Mutating an antibody Fv against a Bacteroidota helix-turn-helix protein

The surface this antibody covers is made of neighbouring helices, the loops that follow them and a short extended strand, so it offers both greasy side chains and exposed backbone. The target is a helix-turn-helix domain-containing protein from Bacteroidota, and the sequence may be just one domain of it. Every structure and outcome here reflects a computer model's view of the interface, with nothing measured at the bench.

Target sequence: MSNKPIKINKLRQIIRLYCQGIGTKAINGMVGTSRTTIKKYLRIWHELGISHEAFNAKSDCELSVLFNTPAAKTVNSPRMQELEVLLPDY

Starting Fv: VH: EVQLVESGGGLVQPDGSLRLSCAVSGYTIDGRFRLNWIRQTPGKGLEWVASVVLDILKDYNPSVKGRITISRDGSKNTFYLQMNSLRAEDTAVYYCAKDQDGPGTRSFGVWGQGTLVTVSS VL: DIQLTQSPSSLSASVGDRVTITCRASKSLFDYIGDVLNWYQQKPGRAPKLLIYAASNLQSGVPSRFSGSGSGTDFTLTISSLQPEDFATYYCQQHYDGLITFGQGTKVEIK

Computed backbone of the complex, before any changes:
Amino acid sequence: MSNKPIKINKLRQIIRLYCQGIGTKAINGMVGTSRTTIKKYLRIWHELGISHEAFNAKSDCELSVLFNTPAAKTVNSPRMQELEVLLPDY
Amino acid sequence: EVQLVESGGGLVQPDGSLRLSCAVSGYTIDGRFRLNWIRQTPGKGLEWVASVVLDILKDYNPSVKGRITISRDGSKNTFYLQMNSLRAEDTAVYYCAKDQDGPGTRSFGVWGQGTLVTVSS
Amino acid sequence: DIQLTQSPSSLSASVGDRVTITCRASKSLFDYIGDVLNWYQQKPGRAPKLLIYAASNLQSGVPSRFSGSGSGTDFTLTISSLQPEDFATYYCQQHYDGLITFGQGTKVEIK
Repeated sequence: MSNKPIKINKLRQIIRLYCQGIGTKAINGMVGTSRTTIKKYLRIWHELGISHEAFNAKSDCELSVLFNTPAAKTVNSPRMQELEVLLPDY
Repeated sequence: EVQLVESGGGLVQPDGSLRLSCAVSGYTIDGRFRLNWIRQTPGKGLEWVASVVLDILKDYNPSVKGRITISRDGSKNTFYLQMNSLRAEDTAVYYCAKDQDGPGTRSFGVWGQGTLVTVSS
Repeated sequence: DIQLTQSPSSLSASVGDRVTITCRASKSLFDYIGDVLNWYQQKPGRAPKLLIYAASNLQSGVPSRFSGSGSGTDFTLTISSLQPEDFATYYCQQHYDGLITFGQGTKVEIK
């Protein structure tokens, strides 16, 4: 499972290089982080919509929470739970 | 299914304060979740007010900077909008809205019903 | 600040008409993730409802007579055959560079 949290110093390097216009292949070579991981965190970067200035102002703890906390999940409803019991296995 | 319910609106005097609440159901807010406040003046358009993610990333419309604070309480699954130094131009219906899941378009897929704030002498 | 100007401010149309609403941005809205322009419908006394996201993607549950097009600074919402329930006010919205703004709205009324 490749779900280990990114080290924040690498995240800062990735974002800095990305904001300079450097592509993910080049960032992979410069930082040593896989392209898949880089793309994952760039998607979170775009989802957050945070400016580069505001990003740089956040503490490592704040960035770790923002980038390493999984997206919120829907709470199962009683109707969905009821349907799962009734639905046949396919 | 996500539902958002605003409360706390009402009549307030100029320079007064008011706290709005946005209760969330059908979705836990302890994961990464963006909640937004958008207001609408009667007879005018929509204006974004503030957004919050994990009580860490807080963004404000420059027009309300310094007077409005957004926050959340994960134990109550609720977001808050604290409004201070209220002015007549803050009179509006206030909506809370959730970003749609997926690509970072900041599109608001779920809205509450709105709560009216009236600032008058 | 990015300003969004909708045209027209209001229009009158009949059931079955093709309706076109435009949204012009003061700056290009193209980002690495695409055009960051969304469309909403609002009926009186109701919250806005998302119709189109990222310029051209139809939101789940929205009828296929709605479509979005355009790129950069010029965007269009089209209703191919206006229905009675489509009489409402329509707003465009952008989120470029961390700020969110809405167009002033376009009211679609029965002729």

HC and LC mark the antibody's heavy and light chains, numbered sequentially along each, and residues without either tag belong to the target. At the start, HC CDR1 follows the strand around Ala72, HC CDR2 covers a hydrophobic patch around Leu66, and LC CDR1 sits by His46. The starting Fv is the current lead until a variant beats it.

Trial 1 is HC Gly26Asn + HC Gly31Phe, and the predicted grip on the target loosens sharply. In the lead, HC Gly26 makes a backbone hydrogen bond with Val75, and HC Gly31 lies lightly against Thr69 through Ala72. The variant cannot be placed reliably, so its contacts are unknown. A phenyl ring may not fit so near the target's backbone, but either mutation could be responsible.

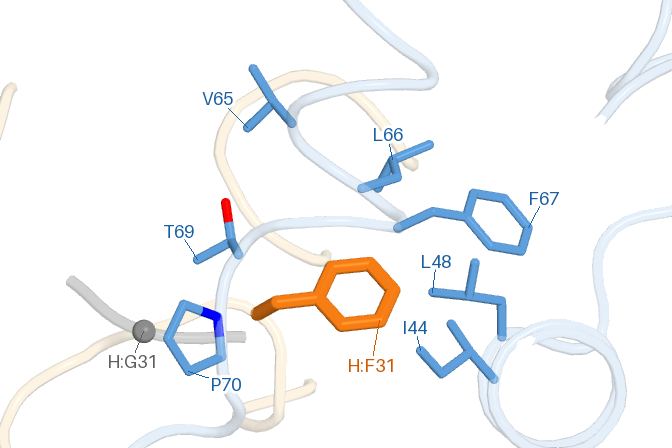
HC Gly31Phe overlaid on the lead's pose near Leu66, Thr69 and Pro70, with the old side chain gray, the new one orange and target residues blue. Only one of the repeated predictions is pictured each time, with dashes for its possible hydrogen bonds; a bond that most other predictions lack is treated as absent in the text.

Trial 2, HC Phe33Pro + HC Ile56Leu, has reduced predicted binding. HC Phe33 rests on Ala72 and HC Ile56 on Glu62, Val65 and Leu66, and afterwards the model finds no dependable arrangement. Proline removes a ring and constrains the loop, which makes it the likelier suspect, though the two mutations are not separated.

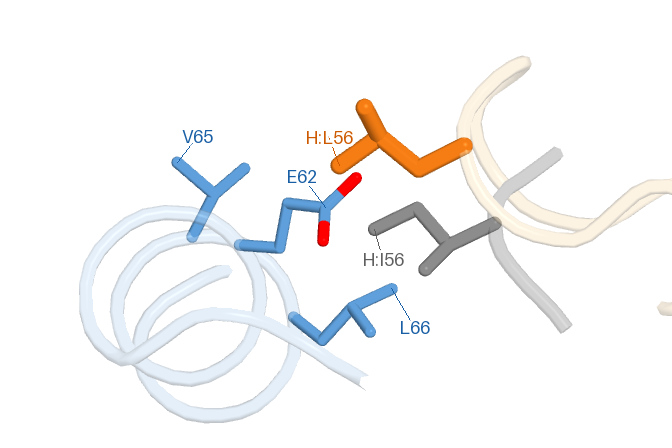
HC Ile56Leu beside Glu62, Val65 and Leu66.

In trial 3, HC Leu54Lys + HC Leu57Val + LC Asp31Ala seems to hurt in the prediction. HC Leu54 normally covers Val65, Leu66 and Thr69, HC Leu57 covers Leu48 and Ile50, and LC Asp31 has no steady partner. The variant's placement is uncertain. Putting a charge on this greasy patch while shortening a neighbouring side chain plausibly spoils the packing.

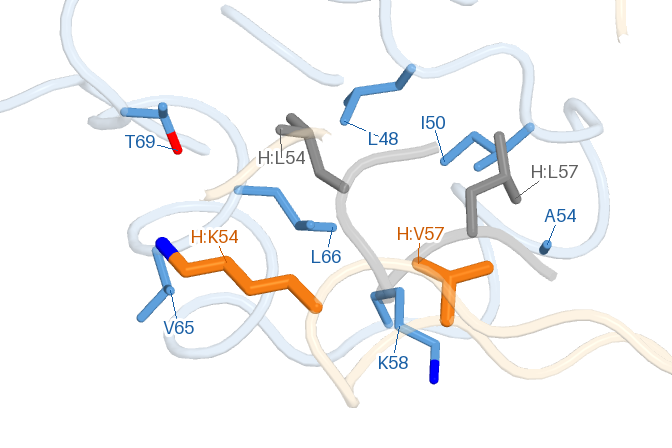
HC Leu57Val and HC Leu54Lys near Leu48, Ile50, Val65 and Leu66.

Trial 4 introduces HC Arg32Thr + LC Ile33Thr into the current lead, producing a large predicted loss in binding. HC Arg32 does a lot: it forms a salt bridge with Glu47, lies against Ile44 and Ala71, hydrogen bonds to the Thr69 backbone, and pairs its own backbone with Pro70 and Ala72. LC Ile33 touches only His46. No trustworthy complex emerges, and I suspect the arginine, since threonine has neither its reach nor its charge.

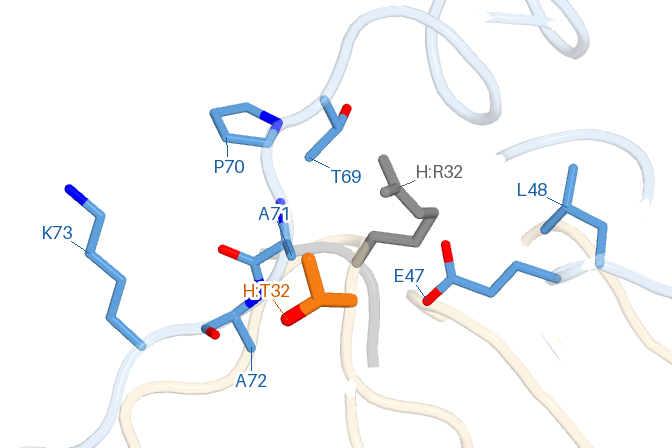
HC Arg32Thr overlaid on the lead's pose near Glu47 and Thr69 through Ala72.

Trial 5 is LC Ile33His alone, and the modelled grip tightens. Where isoleucine merely leans on His46, histidine contacts Trp45, His46 and Gly49, and hydrogen bonds to His46 and the Ile50 backbone. A flat ring with polar nitrogens apparently suits this helix end, because it can pack and bond at once. Nearby, LC Asp97 gains a hydrogen bond to Ser51, HC Thr105 meets Glu47, and LC Tyr32 trades Tyr18 and His46 for Trp45. This becomes the current lead.

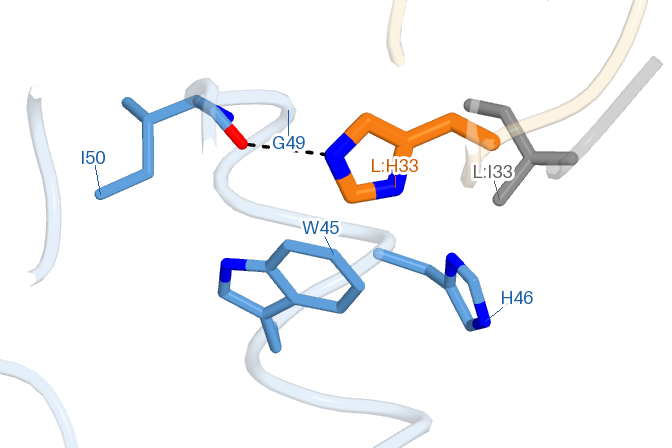
LC Ile33His among Trp45, His46, Gly49 and Ile50, with the old binder overlaid on the new pose.

Trial 6, HC Thr28Ser + HC Arg32Tyr + LC Tyr32Arg, leaves predicted binding greatly reduced. In the lead, HC Thr28 pairs with the Lys73 backbone and touches Val75, while LC Tyr32 lies on Cys19 and Trp45. The variant has no reliable fit to inspect. Tyrosine cannot replace the salt bridge from HC Arg32 to Glu47, which is one possible cause among three.

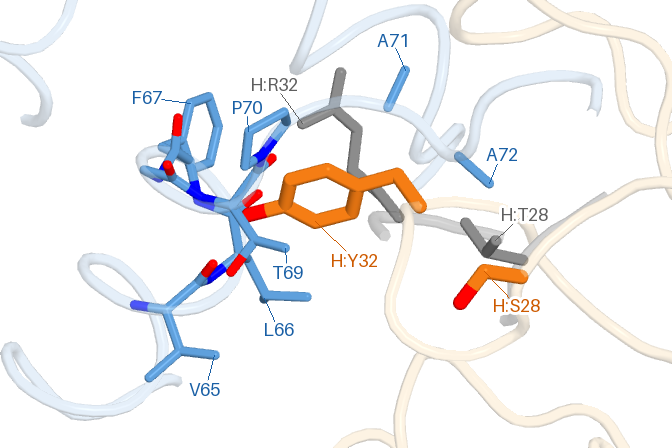
HC Arg32Tyr and HC Thr28Ser overlaid on the lead's pose, with Val65 through Ala72 drawn.

In trial 7, the HC Thr28Ser + HC Leu57Phe change is predicted to hurt. HC Ser28 loses steady contact, and HC Phe57 keeps Ile50 but exchanges Leu48 for Lys58 and Leu66. The whole binder shifts, breaking the backbone bonds from HC Gly26 to Val75 and from HC Arg32 to Ala72. New contacts, including HC Pro103 on Met80, apparently do not make up for the loosened strand.

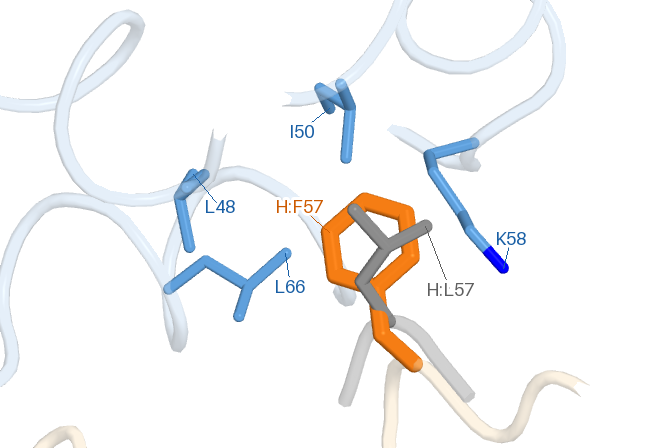
HC Leu57Phe among Leu48, Ile50, Lys58 and Leu66.

Trial 8 puts HC Tyr27Leu + LC His95Phe into the current lead and yields a computed gain in binding. HC Leu27 keeps only Ala72 of the tyrosine's contacts with Ala72, Lys73 and Thr74. LC Phe95 settles against Gly49, where histidine had no steady contact. Glycine leaves room for a ring to approach the backbone, which may explain the gain, although neither mutation is tested alone. Both are carried forward.

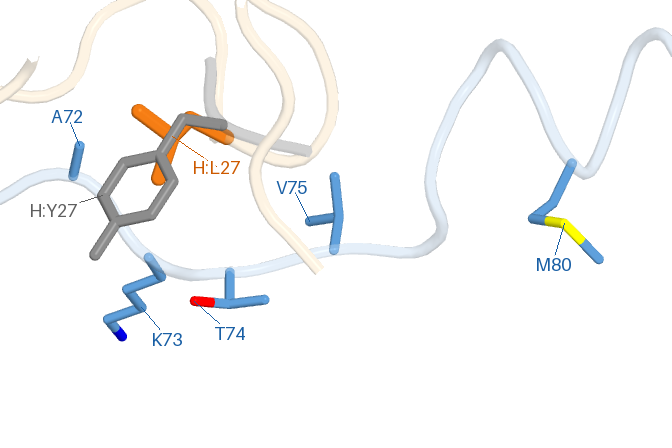
HC Tyr27Leu beside Ala72 through Val75 and Met80.

Trial 9 is HC Arg34His, and the expected grip loosens dramatically. The arginine hydrogen bonds to the Leu48 backbone, whereas the histidine variant cannot be positioned with confidence. Helix ends expose carbonyl oxygens that suit a long, positive donor, and histidine is probably too short to stand in.

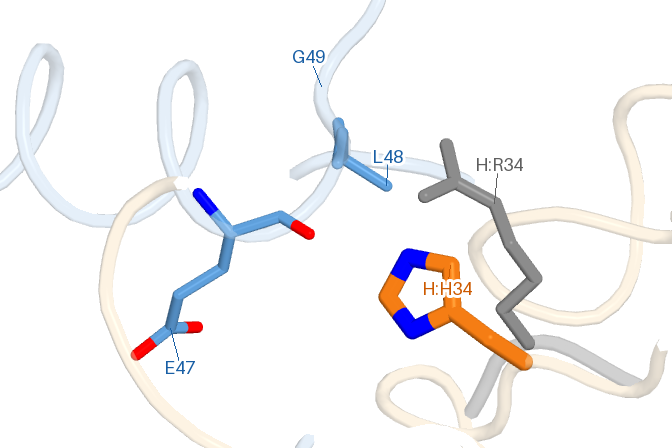
HC Arg34His overlaid on the lead's pose by Glu47, Leu48 and Gly49.

Trial 10, HC Asp30Leu + HC Arg32Met + HC Gly102Asn, gives much weaker predicted binding. Beforehand, HC Asp30 only grazes Thr69 and HC Gly102 grazes Glu47; afterwards the binding mode is unresolved. Methionine keeps much of the length of HC Arg32 but lacks its charge and side-chain donors. That hints that packing alone is insufficient there, with the other two mutations as a caveat.

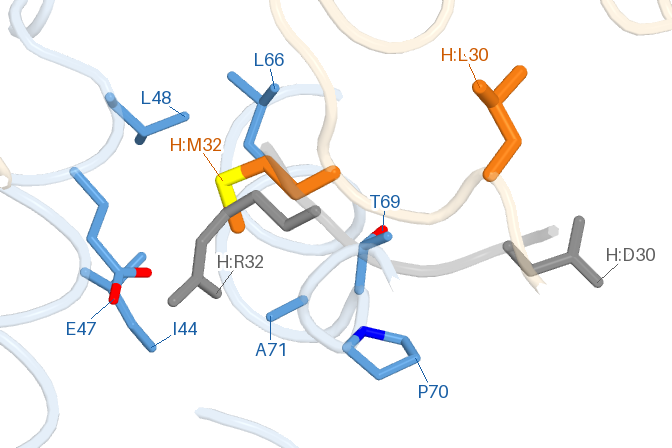
HC Arg32Met and HC Asp30Leu near Ile44, Glu47, Thr69 and Ala71.

In trial 11, HC Leu27Ile + HC Asp101Glu + LC Tyr32Phe seems to help, going by the model. HC Ile27 adds Lys73 to the Ala72 contact, and the longer HC Glu101 just reaches Glu47 and Ala72, where aspartate had no steady partner. LC Phe32 stays on Cys19 and Trp45, so that packing does not need the hydroxyl. These small differences do not clearly account for the gain. All three join the current lead.

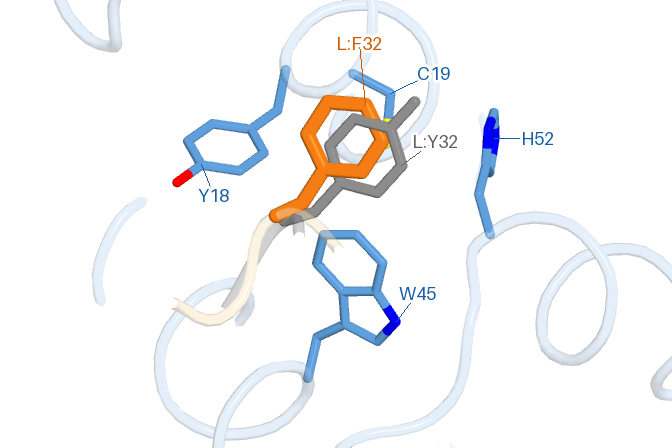
LC Tyr32Phe near Tyr18, Cys19, Trp45 and His52.

Trial 12 introduces HC Ile27His and produces a large loss in modelled binding. Isoleucine lies against Ala72 and Lys73, but with histidine no convincing complex forms. Tyrosine, leucine and isoleucine all sit here in earlier leads, so the likely problem is histidine's more polar character and not simply its ring.

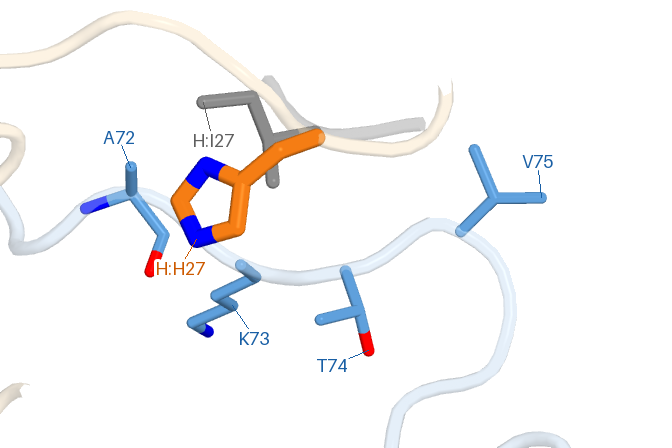
HC Ile27His overlaid on the lead's pose beside Ala72 through Val75.

Trial 13 is LC Phe32His + LC His33Gly, and the computed grip slackens. LC His32 leaves Cys19 and Trp45 for His46, while LC Gly33 holds none of the histidine's contacts. The hydrogen bond from LC Asp97 to Ser51 also goes. A histidine one position earlier apparently cannot rebuild the network, and added packing by HC Thr28 and HC Arg32 does not compensate.

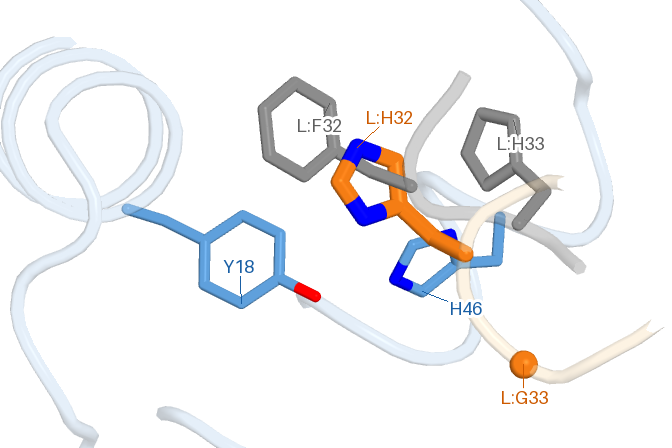
LC His33Gly and LC Phe32His near Tyr18 and His46, with the old binder overlaid on the new pose.

Trial 14, HC Leu57Phe + LC His33Glu, shows severely reduced binding in the prediction. HC Phe57 again leaves Leu48, this time contacting Ile50, Ala54 and Leu66. LC Glu33 gives up the histidine's network for a salt bridge with Arg43. LC Phe32 also loses Cys19, and HC Arg34 loses its bond to the Glu47 backbone. One new charge pair seems a poor trade for several fitted contacts.

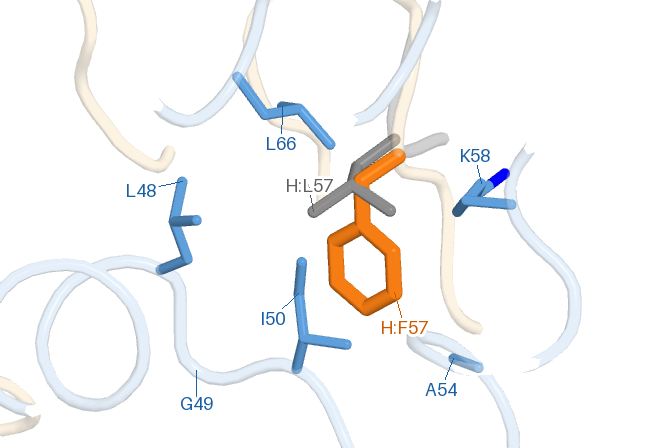
HC Leu57Phe near Leu48, Ile50, Ala54 and Leu66.

In trial 15, the HC Gly31His change is expected to hurt badly. The glycine skims Thr69 through Ala72, and the variant has no settled position on the target. This single mutation supports the suspicion from trial 1: there is probably no room for a ring, or the loop needs a backbone shape that glycine adopts easily.

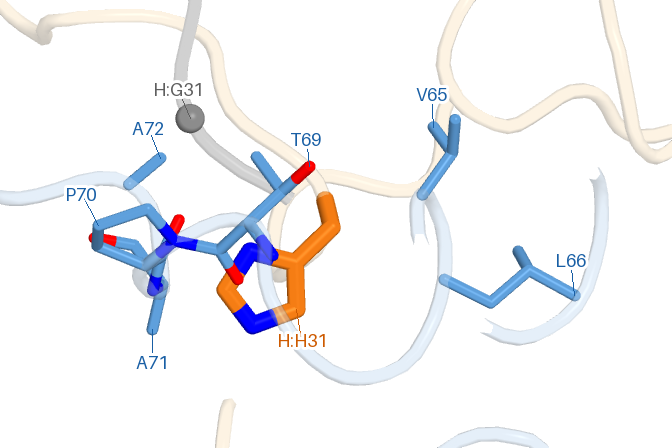
HC Gly31His overlaid on the lead's pose near Thr69 through Ala72.

Trial 16 brings LC His33Gly alone into the current lead, for a predicted loss in binding. Only a faint touch on His46 remains of the histidine's packing and hydrogen bonds. The bonds from LC Asp97 to Ser51 and from HC Arg106 to the His46 backbone disappear too, suggesting that the histidine steadies contacts beyond its own.

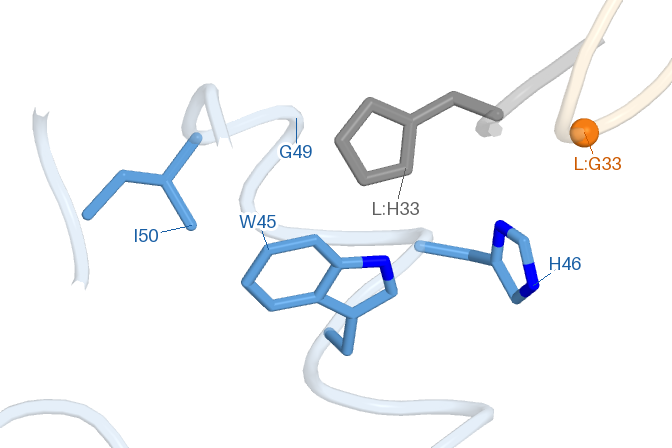
LC His33Gly beside Trp45, His46, Gly49 and Ile50.

Trial 17 is LC Phe95Leu + LC Gly98Arg, and the modelled grip weakens. LC Leu95 loses the ring's contact with Gly49. LC Arg98 lies against Ile50 and Ala54, where glycine only brushed Gly49, but it finds no salt bridge. Either the missing ring or a charge beside nonpolar side chains could be the cost.

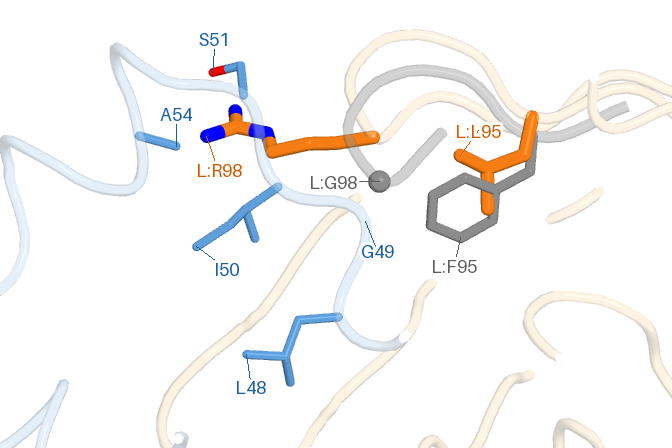
LC Gly98Arg and LC Phe95Leu near Gly49, Ile50 and Ala54.

Trial 18, HC Leu54Gln + HC Glu101Ser + LC Asp97Met, leaves predicted binding far lower, and the variant's placement is unreliable. Glutamine puts a polar group where HC Leu54 covers Val65, Leu66 and Thr69. Methionine cannot reproduce the hydrogen bonds from LC Asp97 to the side chain and backbone of Ser51. Both look more costly than losing the light contacts of HC Glu101, but that is inference.

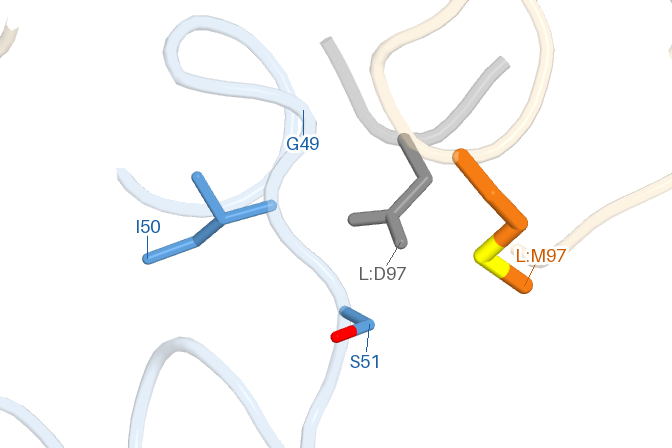
LC Asp97Met overlaid on the lead's pose by Gly49, Ile50 and Ser51.

The best design overall is the lead from trial 11, which differs from the start by HC Tyr27Ile + HC Asp101Glu + LC Tyr32Phe + LC Ile33His + LC His95Phe. Its predicted binding is far better than the starting Fv's, and its interface is modelled with confidence.

Final Fv: VH: EVQLVESGGGLVQPDGSLRLSCAVSGITIDGRFRLNWIRQTPGKGLEWVASVVLDILKDYNPSVKGRITISRDGSKNTFYLQMNSLRAEDTAVYYCAKDQEGPGTRSFGVWGQGTLVTVSS VL: DIQLTQSPSSLSASVGDRVTITCRASKSLFDFHGDVLNWYQQKPGRAPKLLIYAASNLQSGVPSRFSGSGSGTDFTLTISSLQPEDFATYYCQQFYDGLITFGQGTKVEIK

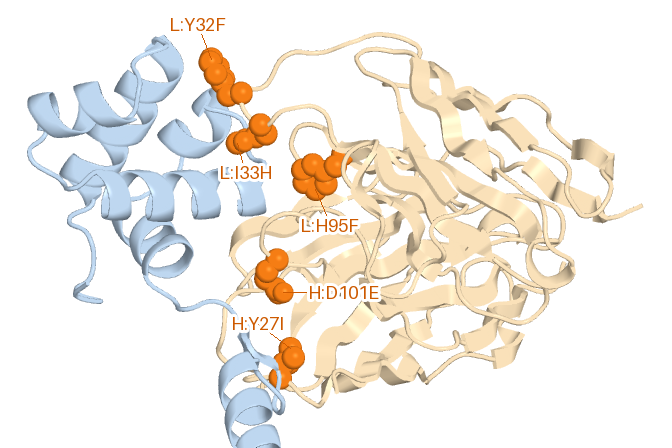
The whole final complex, with the target pale blue, the binder pale orange and the side chains that differ from the start as orange spheres.

Along the target's Thr69 to Val75 stretch, the predictions favor backbone pairing through HC Gly26, HC Thr28 and HC Arg32, with a hydrophobic side chain at HC 27 and glycine at HC 31. Around Glu47 and Leu48 they favor long, positive donors at HC 32 and HC 34. The patch formed by Leu48, Ile50, Val65 and Leu66 appears to suit aliphatic residues at HC 54, HC 56 and HC 57.

On the light chain, the predictions favor histidine at LC 33 to pack and hydrogen bond around His46, phenylalanine at LC 32 against Cys19 and Trp45, phenylalanine at LC 95 over Gly49, and aspartate at LC 97 for Ser51. Single mutations give the clearest warnings: avoid histidine at HC 27, HC 31 or HC 34, and avoid stripping LC 33 to glycine. Less certainly, since they come from combined mutations, the predictions also disfavor replacing HC Arg32, polar residues at HC 54 and phenylalanine at HC 57.